# Designing a minibinder against sporulation initiation phosphotransferase F

A loop proline marks this site on sporulation initiation phosphotransferase F from Pirellulaceae, its nonpolar ring lying near a helix that carries both hydrophobic and charged side chains. The binder is a 66-residue helical miniprotein.

Target, possibly one domain of the full protein: MRNSEHPIMLITDDDRAFRETMAEVFARRGFEPILAANGDEAIHVAQGTTVHVALFDFHMPERTGLESISACRSLGINIPYILLTGGLDQAIATQAESVEVFSLLEKPVSIQIVTGVVKDAMASHYPWYEAGR

Starting binder: SEQEKRLEELYERAMALLREEDKYLEAMEESGDSEIREEAAEEYDFYNKLYADVWYAYKEEKRKAQ

Backbone model:
């Protein structure tokens, strides 16, 4: 049997340690992680590479995670987006609803929660994806 | 700076704790034995609690540093 689909995940956060830790976590679960340090890098990656799911931190210099997701959607990149924030307030919640992110998670986030949400996003969006493998 | 070094060290420590809890999460998800899952869950909870403590220490240091 040929496996022609690989889950490719974009991880966008201006903190290198977080990016690398999440990359390790998801690589162990069969994802191909692609890392971006800011919104502009993330948009460039998403235009140049097929990405199936994206994890964005909200608080980044120059362009927020929500602004970056909005830019990606306007370019026709309609994948499930997961947004992380270190401080959840009404303004962020309202903005996240308007962009229709798959999930909004508040830091500190556990590995169980973030991996579960990403697997759920994949399973709901891609018939070829098998959670748990 | 000294503040930047402390912030980096705290964040690196938080991430190391996340990597530790990930080891036990895998055991929780893969085991068919309820006792093994329960034992792994206890370890997971232990490391997740330490991670949260270090994360909040990081946030406090970051708040002081402005």
């Amino acid at each position: 049997m040929r496996n022609s689909e690989h889950p490719i995940m974009l991880i966008t956060d201006d903190d290198r340690a977080f990016r690398e830790t999440m990359a390790e976590v998801f690589a162990r679960r069969g994802f191909e992680p692609i890392l971006a340090a800011n919104g502009d890098e993330a948009i460039h990656v998403a235009q140049g590479t097929t990405v199936h799911v994206a994890l964005f931190d909200f608080h980044m210099p120059e362009r927020t995670g929500l602004e970056s997701i909005s830019a990606c959607r306007s370019l026709g990149i309609n994948i499930p987006y997961i947004l992380l924030t270190g401080g959840l307030d009404q303004a962020i919640a309202t903005q996240a609803e308007s962009v229709e992110v798959f999930s909004l998670l508040e830091k500190p986030v556990s590995i169980q929660i973030v991996t579960g949400v990403v697997k759920d996003a994949m399973a709901s969006h891609y018939p070829w994806y098998e959670a748990g493998r | 700076s000294e503040q930047e070094k402390r912030l980096e060290e705290l964040y690196e420590r938080a991430m190391a704790l996340l990597r530790e809890e990930d080891k036990y999460l895998e055991a929780m998800e893969e085991s068919g034995d309820s006792e093994i899952r329960e034992e792994a869950a206890e370890e997971y909870d232990f490391y997740n609690k330490l991670y949260a403590d270090v994360w909040y220490a990081y946030k406090e240091e970051k708040r002081k540093a402005q």

All structures here are computed, and every verdict on binding comes from a prediction of interface quality, not a measurement. Each round makes one or more swaps in the reference, the best design so far, and is compared with it.

## Round 1: position 51

Swapping Y to F at position 51 has a large negative predicted effect. The binder's Y51 rests against the target's proline, P108, while the variant cannot be placed reliably. Only a hydroxyl is removed, and it has no evident hydrogen bond to the target, so the contacts leave this loss unexplained.

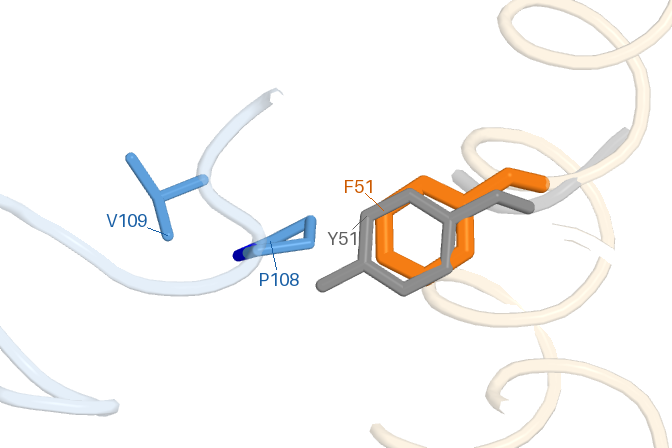
Y to F at position 51 near target P108 and V109, with the old side chain gray, the new one orange and target residues blue. The close-ups each come from a single predicted structure, whose polar contacts are dashed; the text goes by what most predictions agree on, which may be fewer bonds.

## Round 2: positions 11, 25 and 48

This round combines Y to R at position 11, L to R at position 25 and N to Y at position 48, and the predicted effect is strongly negative. In the reference, Y11 covers target D15, A17 and F18, L25 meets I111 and Q112, and N48 grazes S110. The variant's binding mode is uncertain. Charges on two partly nonpolar patches may be costly, but no swap is isolated.

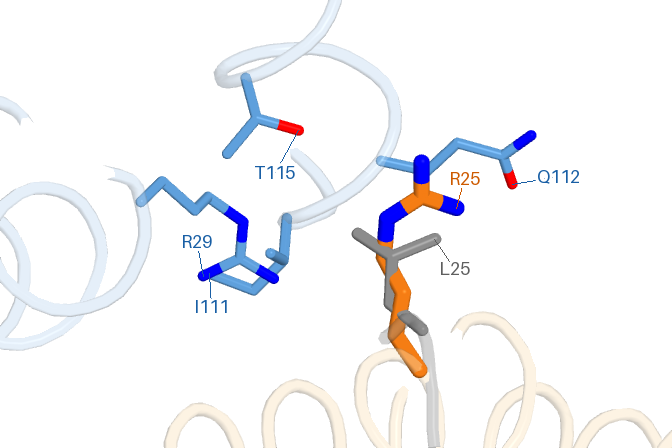
L to R at position 25, with target R29, I111, Q112 and T115.

## Round 3: position 22

With D to K at position 22, the predicted effect is large and negative. The binder's D22 forms salt bridges with target R28 and R29 and lies against V25 and I111. No dependable complex emerges with lysine, whose positive charge would probably repel those arginines.

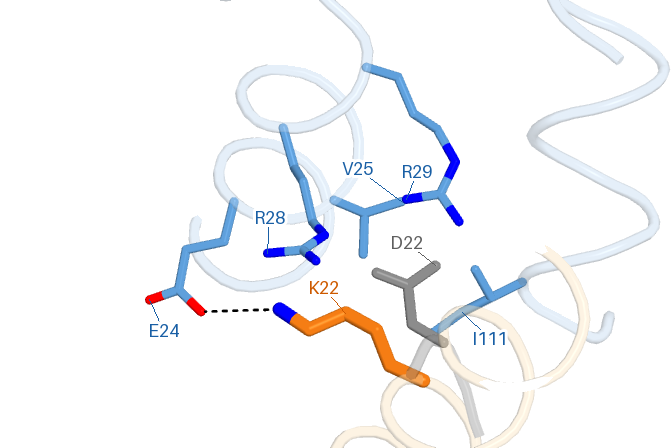
D to K at position 22, with target E24, V25, R28, R29 and I111.

## Round 4: positions 22, 49 and 51

Together, D to A at position 22, K to R at position 49 and Y to H at position 51 have a negative predicted effect. The variant's placement is unresolved. Alanine cannot pair with the target's arginines, and histidine offers P108 a smaller ring, so either could contribute. The binder's K49 has no stable target contact to lose.

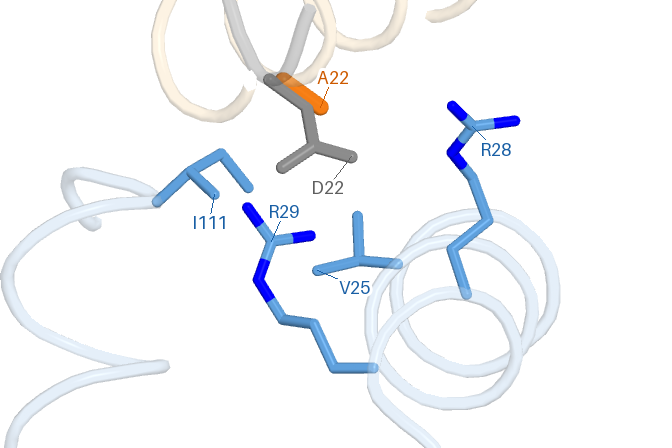
D to A at position 22, with target V25, R28, R29 and I111.

## Round 5: positions 11, 26 and 51

The swaps are Y to I at position 11, E to K at position 26 and Y to V at position 51, for a strongly negative predicted effect. The binder loses the rings that meet target F18 and P108, and the acid that pairs with R28 becomes a base. With no trustworthy model of the complex, these costs cannot be separated.

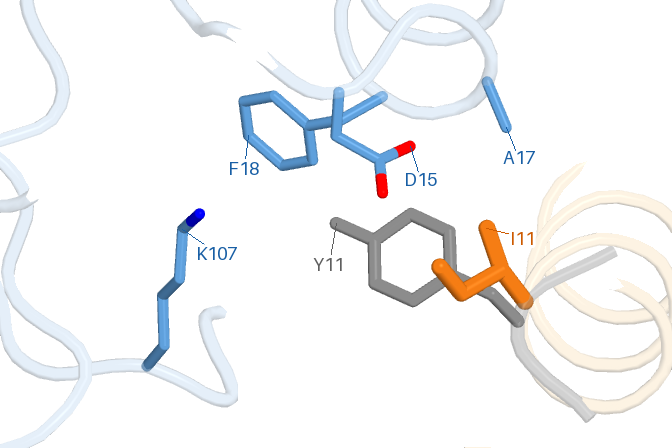
Y to I at position 11, overlaid on the reference pose, with target D15, A17, F18 and K107.

## Round 6: positions 15, 48 and 51

The predicted effect of M to H at position 15, N to K at position 48 and Y to V at position 51 is negative. Like the methionine, H15 touches target A17, F18 and T21, but K48 gives up the faint contact with S110, and V51 no longer holds P108. The binder's E21 also leaves I111, and its W55 leaves K107. A looser grip on this target loop may outweigh small gains at R28 and Q112.

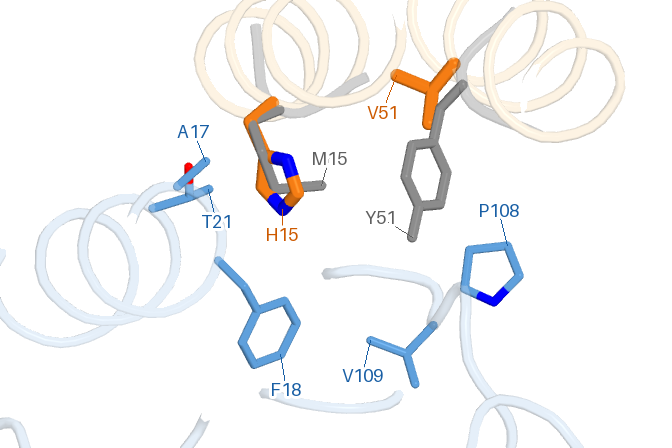
M to H at position 15 and Y to V at position 51, with target A17, F18, T21, P108 and V109.

## Round 7: position 44

Changing Y to K at position 44 has a positive predicted effect, and the variant becomes the reference. The tyrosine hydrogen-bonds to target S110 and the backbone of Q112, whereas the lysine bonds to Q112 itself. The binder's E21 and N48 now settle against S110, and its W55 reaches G86. A slim, flexible side chain may let these neighbors seat more closely.

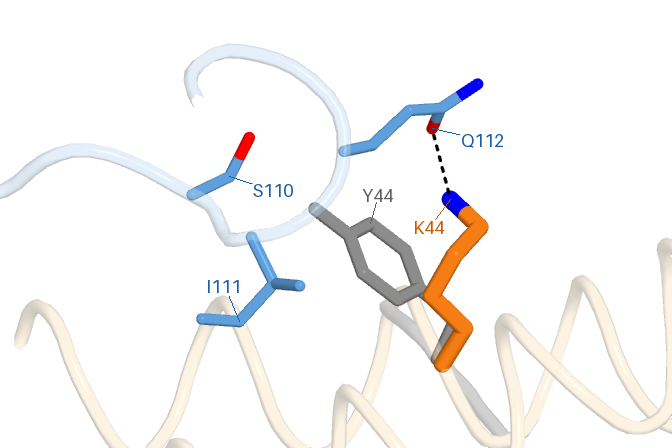
Y to K at position 44, with target S110, I111 and Q112.

## Round 8: positions 21, 26 and 51

For E to Q at position 21, E to L at position 26 and Y to D at position 51, the predicted effect is sharply negative. The reference's E21 accepts a hydrogen bond from the backbone of target I111, its E26 pairs with R28, and its Y51 covers P108. The variant has no credible docking. Removing two acids and placing another beside the nonpolar proline could each hurt.

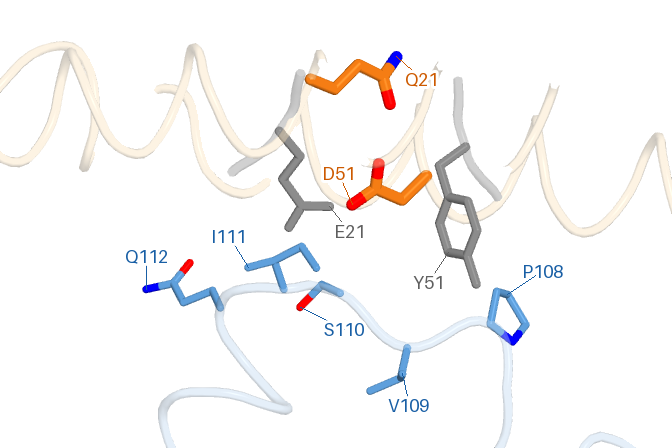
Y to D at position 51 and E to Q at position 21, overlaid on the reference pose, with target P108, V109, S110, I111 and Q112.

## Round 9: positions 12, 21 and 51

Here E to M at position 12, E to L at position 21 and Y to W at position 51 give a large negative predicted effect. The binder's E12 only brushes target A17, so the other swaps are likelier causes: leucine cannot hydrogen-bond to the I111 backbone, and tryptophan may crowd P108. The modelled complex is too uncertain to check either idea.

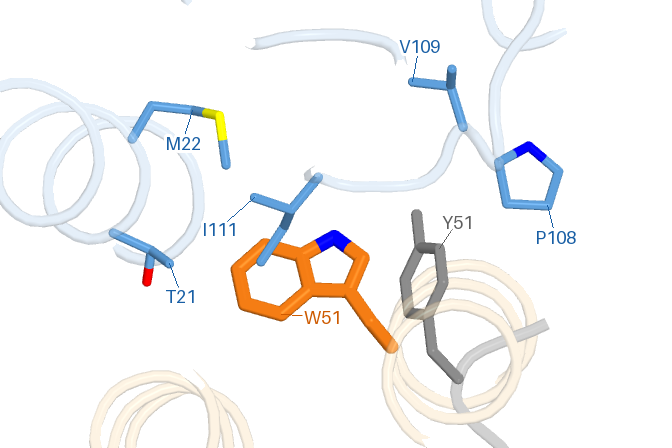
Y to W at position 51, with target T21, M22, P108, V109 and I111.

## Round 10: position 19

The predicted effect of R to Y at position 19 is strongly negative. The arginine hydrogen-bonds to target T21 and forms a salt bridge with E24, while the tyrosine merely leans on E24 and V25. The binder's E21 also loses S110 and I111. New contacts at target R28 and Q112 apparently cannot replace these polar anchors.

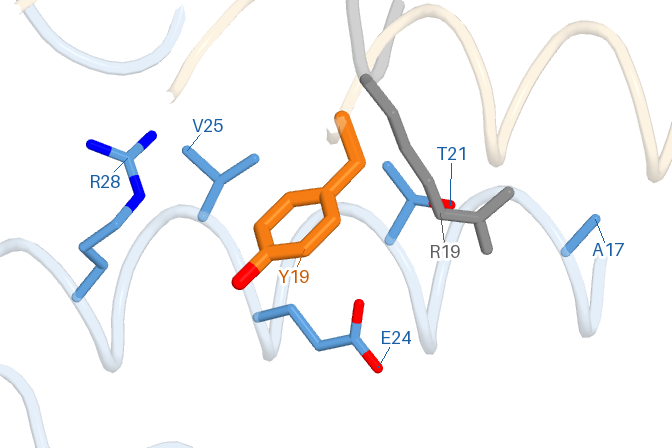
R to Y at position 19, with target A17, T21, E24, V25 and R28.

## Round 11: positions 22, 25 and 59

Combining D to Y at position 22, L to E at position 25 and K to Q at position 59 has a heavily negative predicted effect. The swaps remove the acid facing target R28 and R29, put a charge by I111, and replace the lysine that bonds to the G86 backbone. Any could matter, and the variant's position on the target remains unclear.

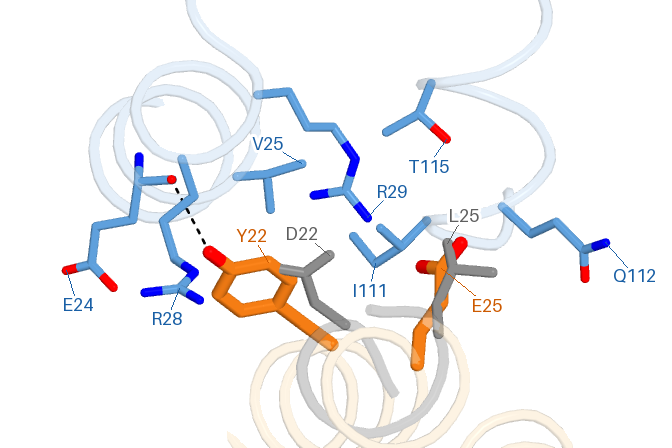
D to Y at position 22 and L to E at position 25, with target E24, V25, R28, R29, I111, Q112 and T115.

## Round 12: position 55

A single swap, W to Y at position 55, has a large negative predicted effect. The smaller ring keeps target K107 and P108 but loses G86. Farther away, the binder's E21 releases S110 and I111, although its K44 and N48 gain contacts with Q112. This suggests that the binder shifts along the loop.

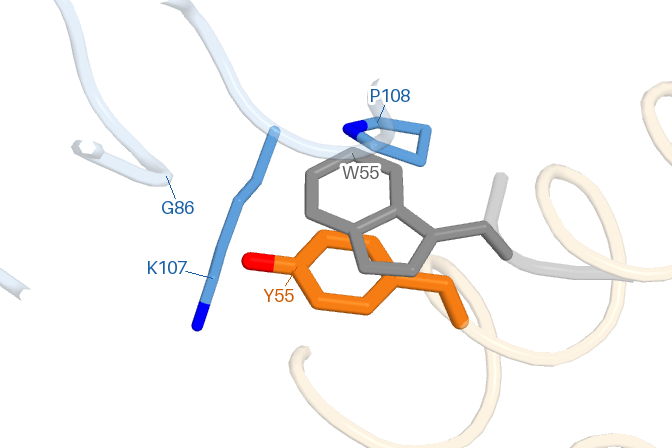
W to Y at position 55, with target G86, K107 and P108.

## Round 13: positions 3, 48 and 55

With Q to T at position 3, N to Y at position 48 and W to Y at position 55, the predicted effect is positive, and all three enter the reference. Where N48 touches only target S110, Y48 lies along V109 and S110 and hydrogen-bonds to the P108 backbone. Y55 again meets K107 and P108 without G86, but now the binder's E21 keeps its hold and adds a bond to the Q112 backbone.

Because Y55 alone is unfavorable and position 3 makes no lasting target contact, Y48 is the likeliest source of the gain, though it is never tested alone.

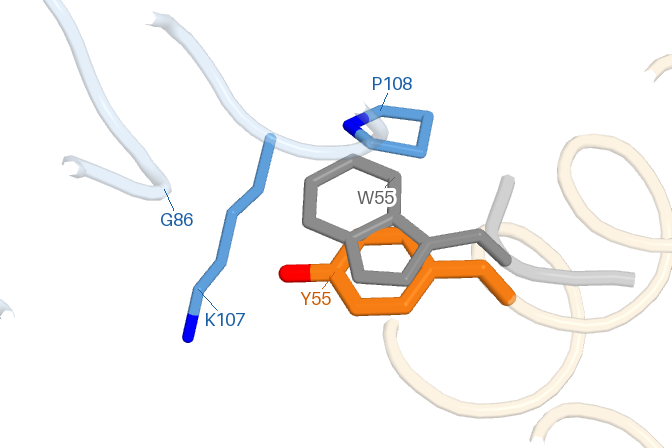
W to Y at position 55, with target G86, K107 and P108.

## Round 14: positions 15, 48 and 55

The predicted effect is strongly negative for M to Y at position 15, Y to L at position 48 and Y to V at position 55. No reliable arrangement is found. Two rings disappear from around target P108, along with the hydrogen bond to its backbone, and a bulky ring arrives by A17 and F18. Their separate costs are unknown.

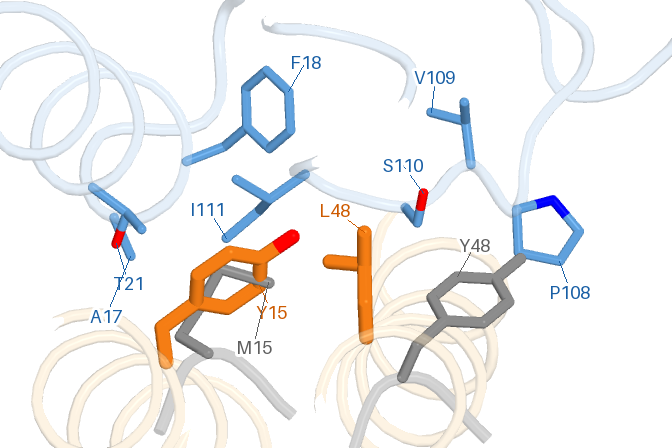
M to Y at position 15 and Y to L at position 48, with target A17, F18, T21, P108, V109, S110 and I111.

## Round 15: position 22

Swapping D to E at position 22 brings a large negative predicted effect, with no convincing model of the complex. The charge is unchanged and the side chain is just one carbon longer. Aspartate's short reach probably matters for pairing with target R28 and R29 while fitting against V25 and I111.

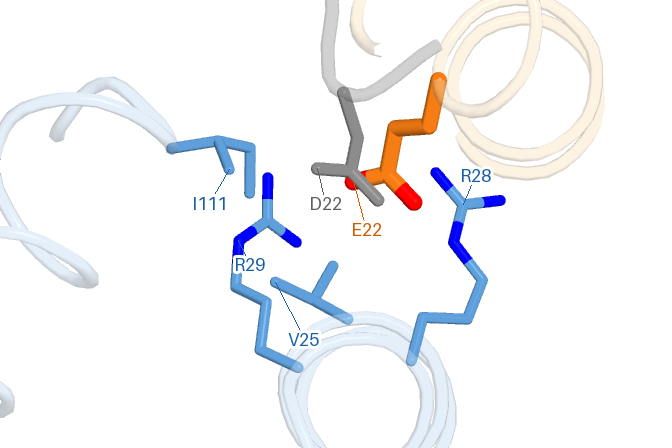
D to E at position 22, overlaid on the reference pose, with target V25, R28, R29 and I111.

## Round 16: position 51

On its own, Y to H at position 51 has a strongly negative predicted effect, and the binder's placement becomes doubtful. Neither histidine nor phenylalanine stands in for the tyrosine against target P108, which suggests that an aromatic ring alone is insufficient.

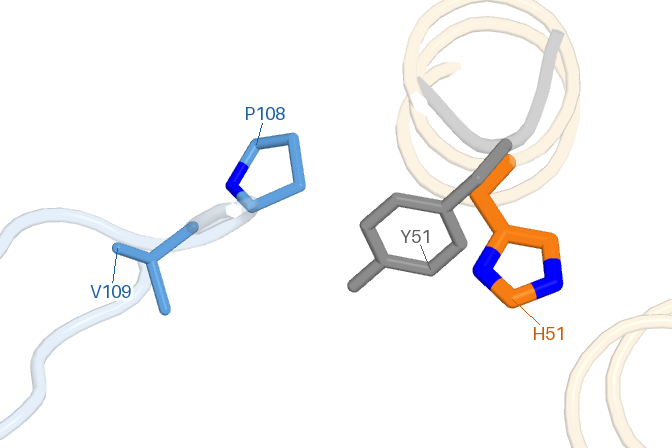
Y to H at position 51, with target P108 and V109.

## Round 17: positions 15, 20 and 26

Together, M to I at position 15, E to L at position 20 and E to D at position 26 have a positive predicted effect and are carried forward. I15 keeps target A17 and F18 but drops T21, while the binder's L18 gains F18 and its Y11 loses A17. Position 20 stays off the interface, and D26 only skims target R28 and R29, giving up the glutamate's salt bridge. A snugger fit around F18 may help, but the contacts do not single out a cause.

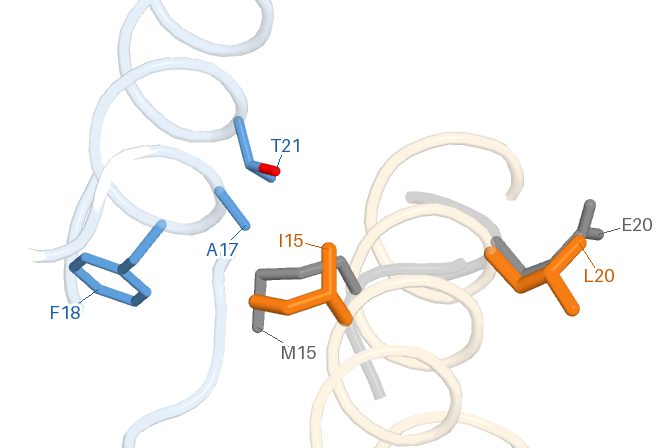
M to I at position 15 and E to L at position 20, with target A17, F18 and T21.

## The resulting design

The best design overall comes from round 17 and carries T3, I15, L20, D26, K44, Y48 and Y55. Relative to the start, the predicted effect is large and positive, and the interface is modelled with confidence.

Final binder: SETEKRLEELYERAIALLRLEDKYLDAMEESGDSEIREEAAEEKDFYYKLYADVYYAYKEEKRKAQ

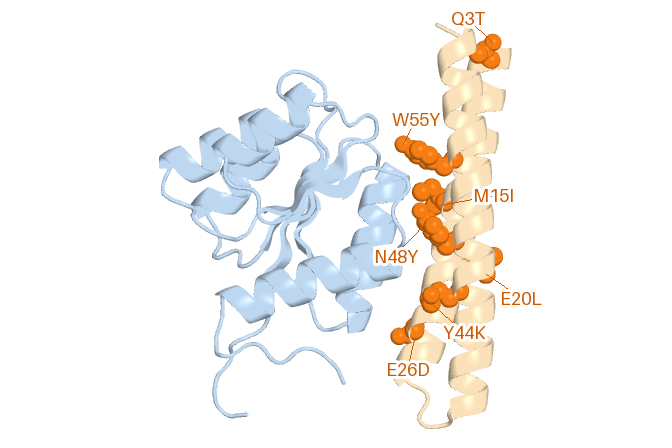
The whole final complex, with the target pale blue, the binder pale orange and side chains that differ from the start as orange spheres.

## What this target wants

Around target P108, the predictions favor tyrosines at binder positions 48, 51, 55 and 56. Position 51 accepts none of the replacements tried, and tyrosine at 55 is favored only in a design that also has Y48. Farther along the loop, they favor E21 bonding to the I111 and Q112 backbone, and lysine over tyrosine at position 44.

On the target's helix, the predictions favor matched charges: the binder's D22 facing R28 and R29, and its R19 facing E24 and T21. Nonpolar I15, L18 and L25 cover target F18 and I111, with the binder's Y11 bonding to target D15.

The predictions argue against reversing or lengthening the acid at position 22, replacing the arginine at 19 with a ring, and making even conservative swaps at 51. Designs that pull the binder's E21 off the loop also fare poorly.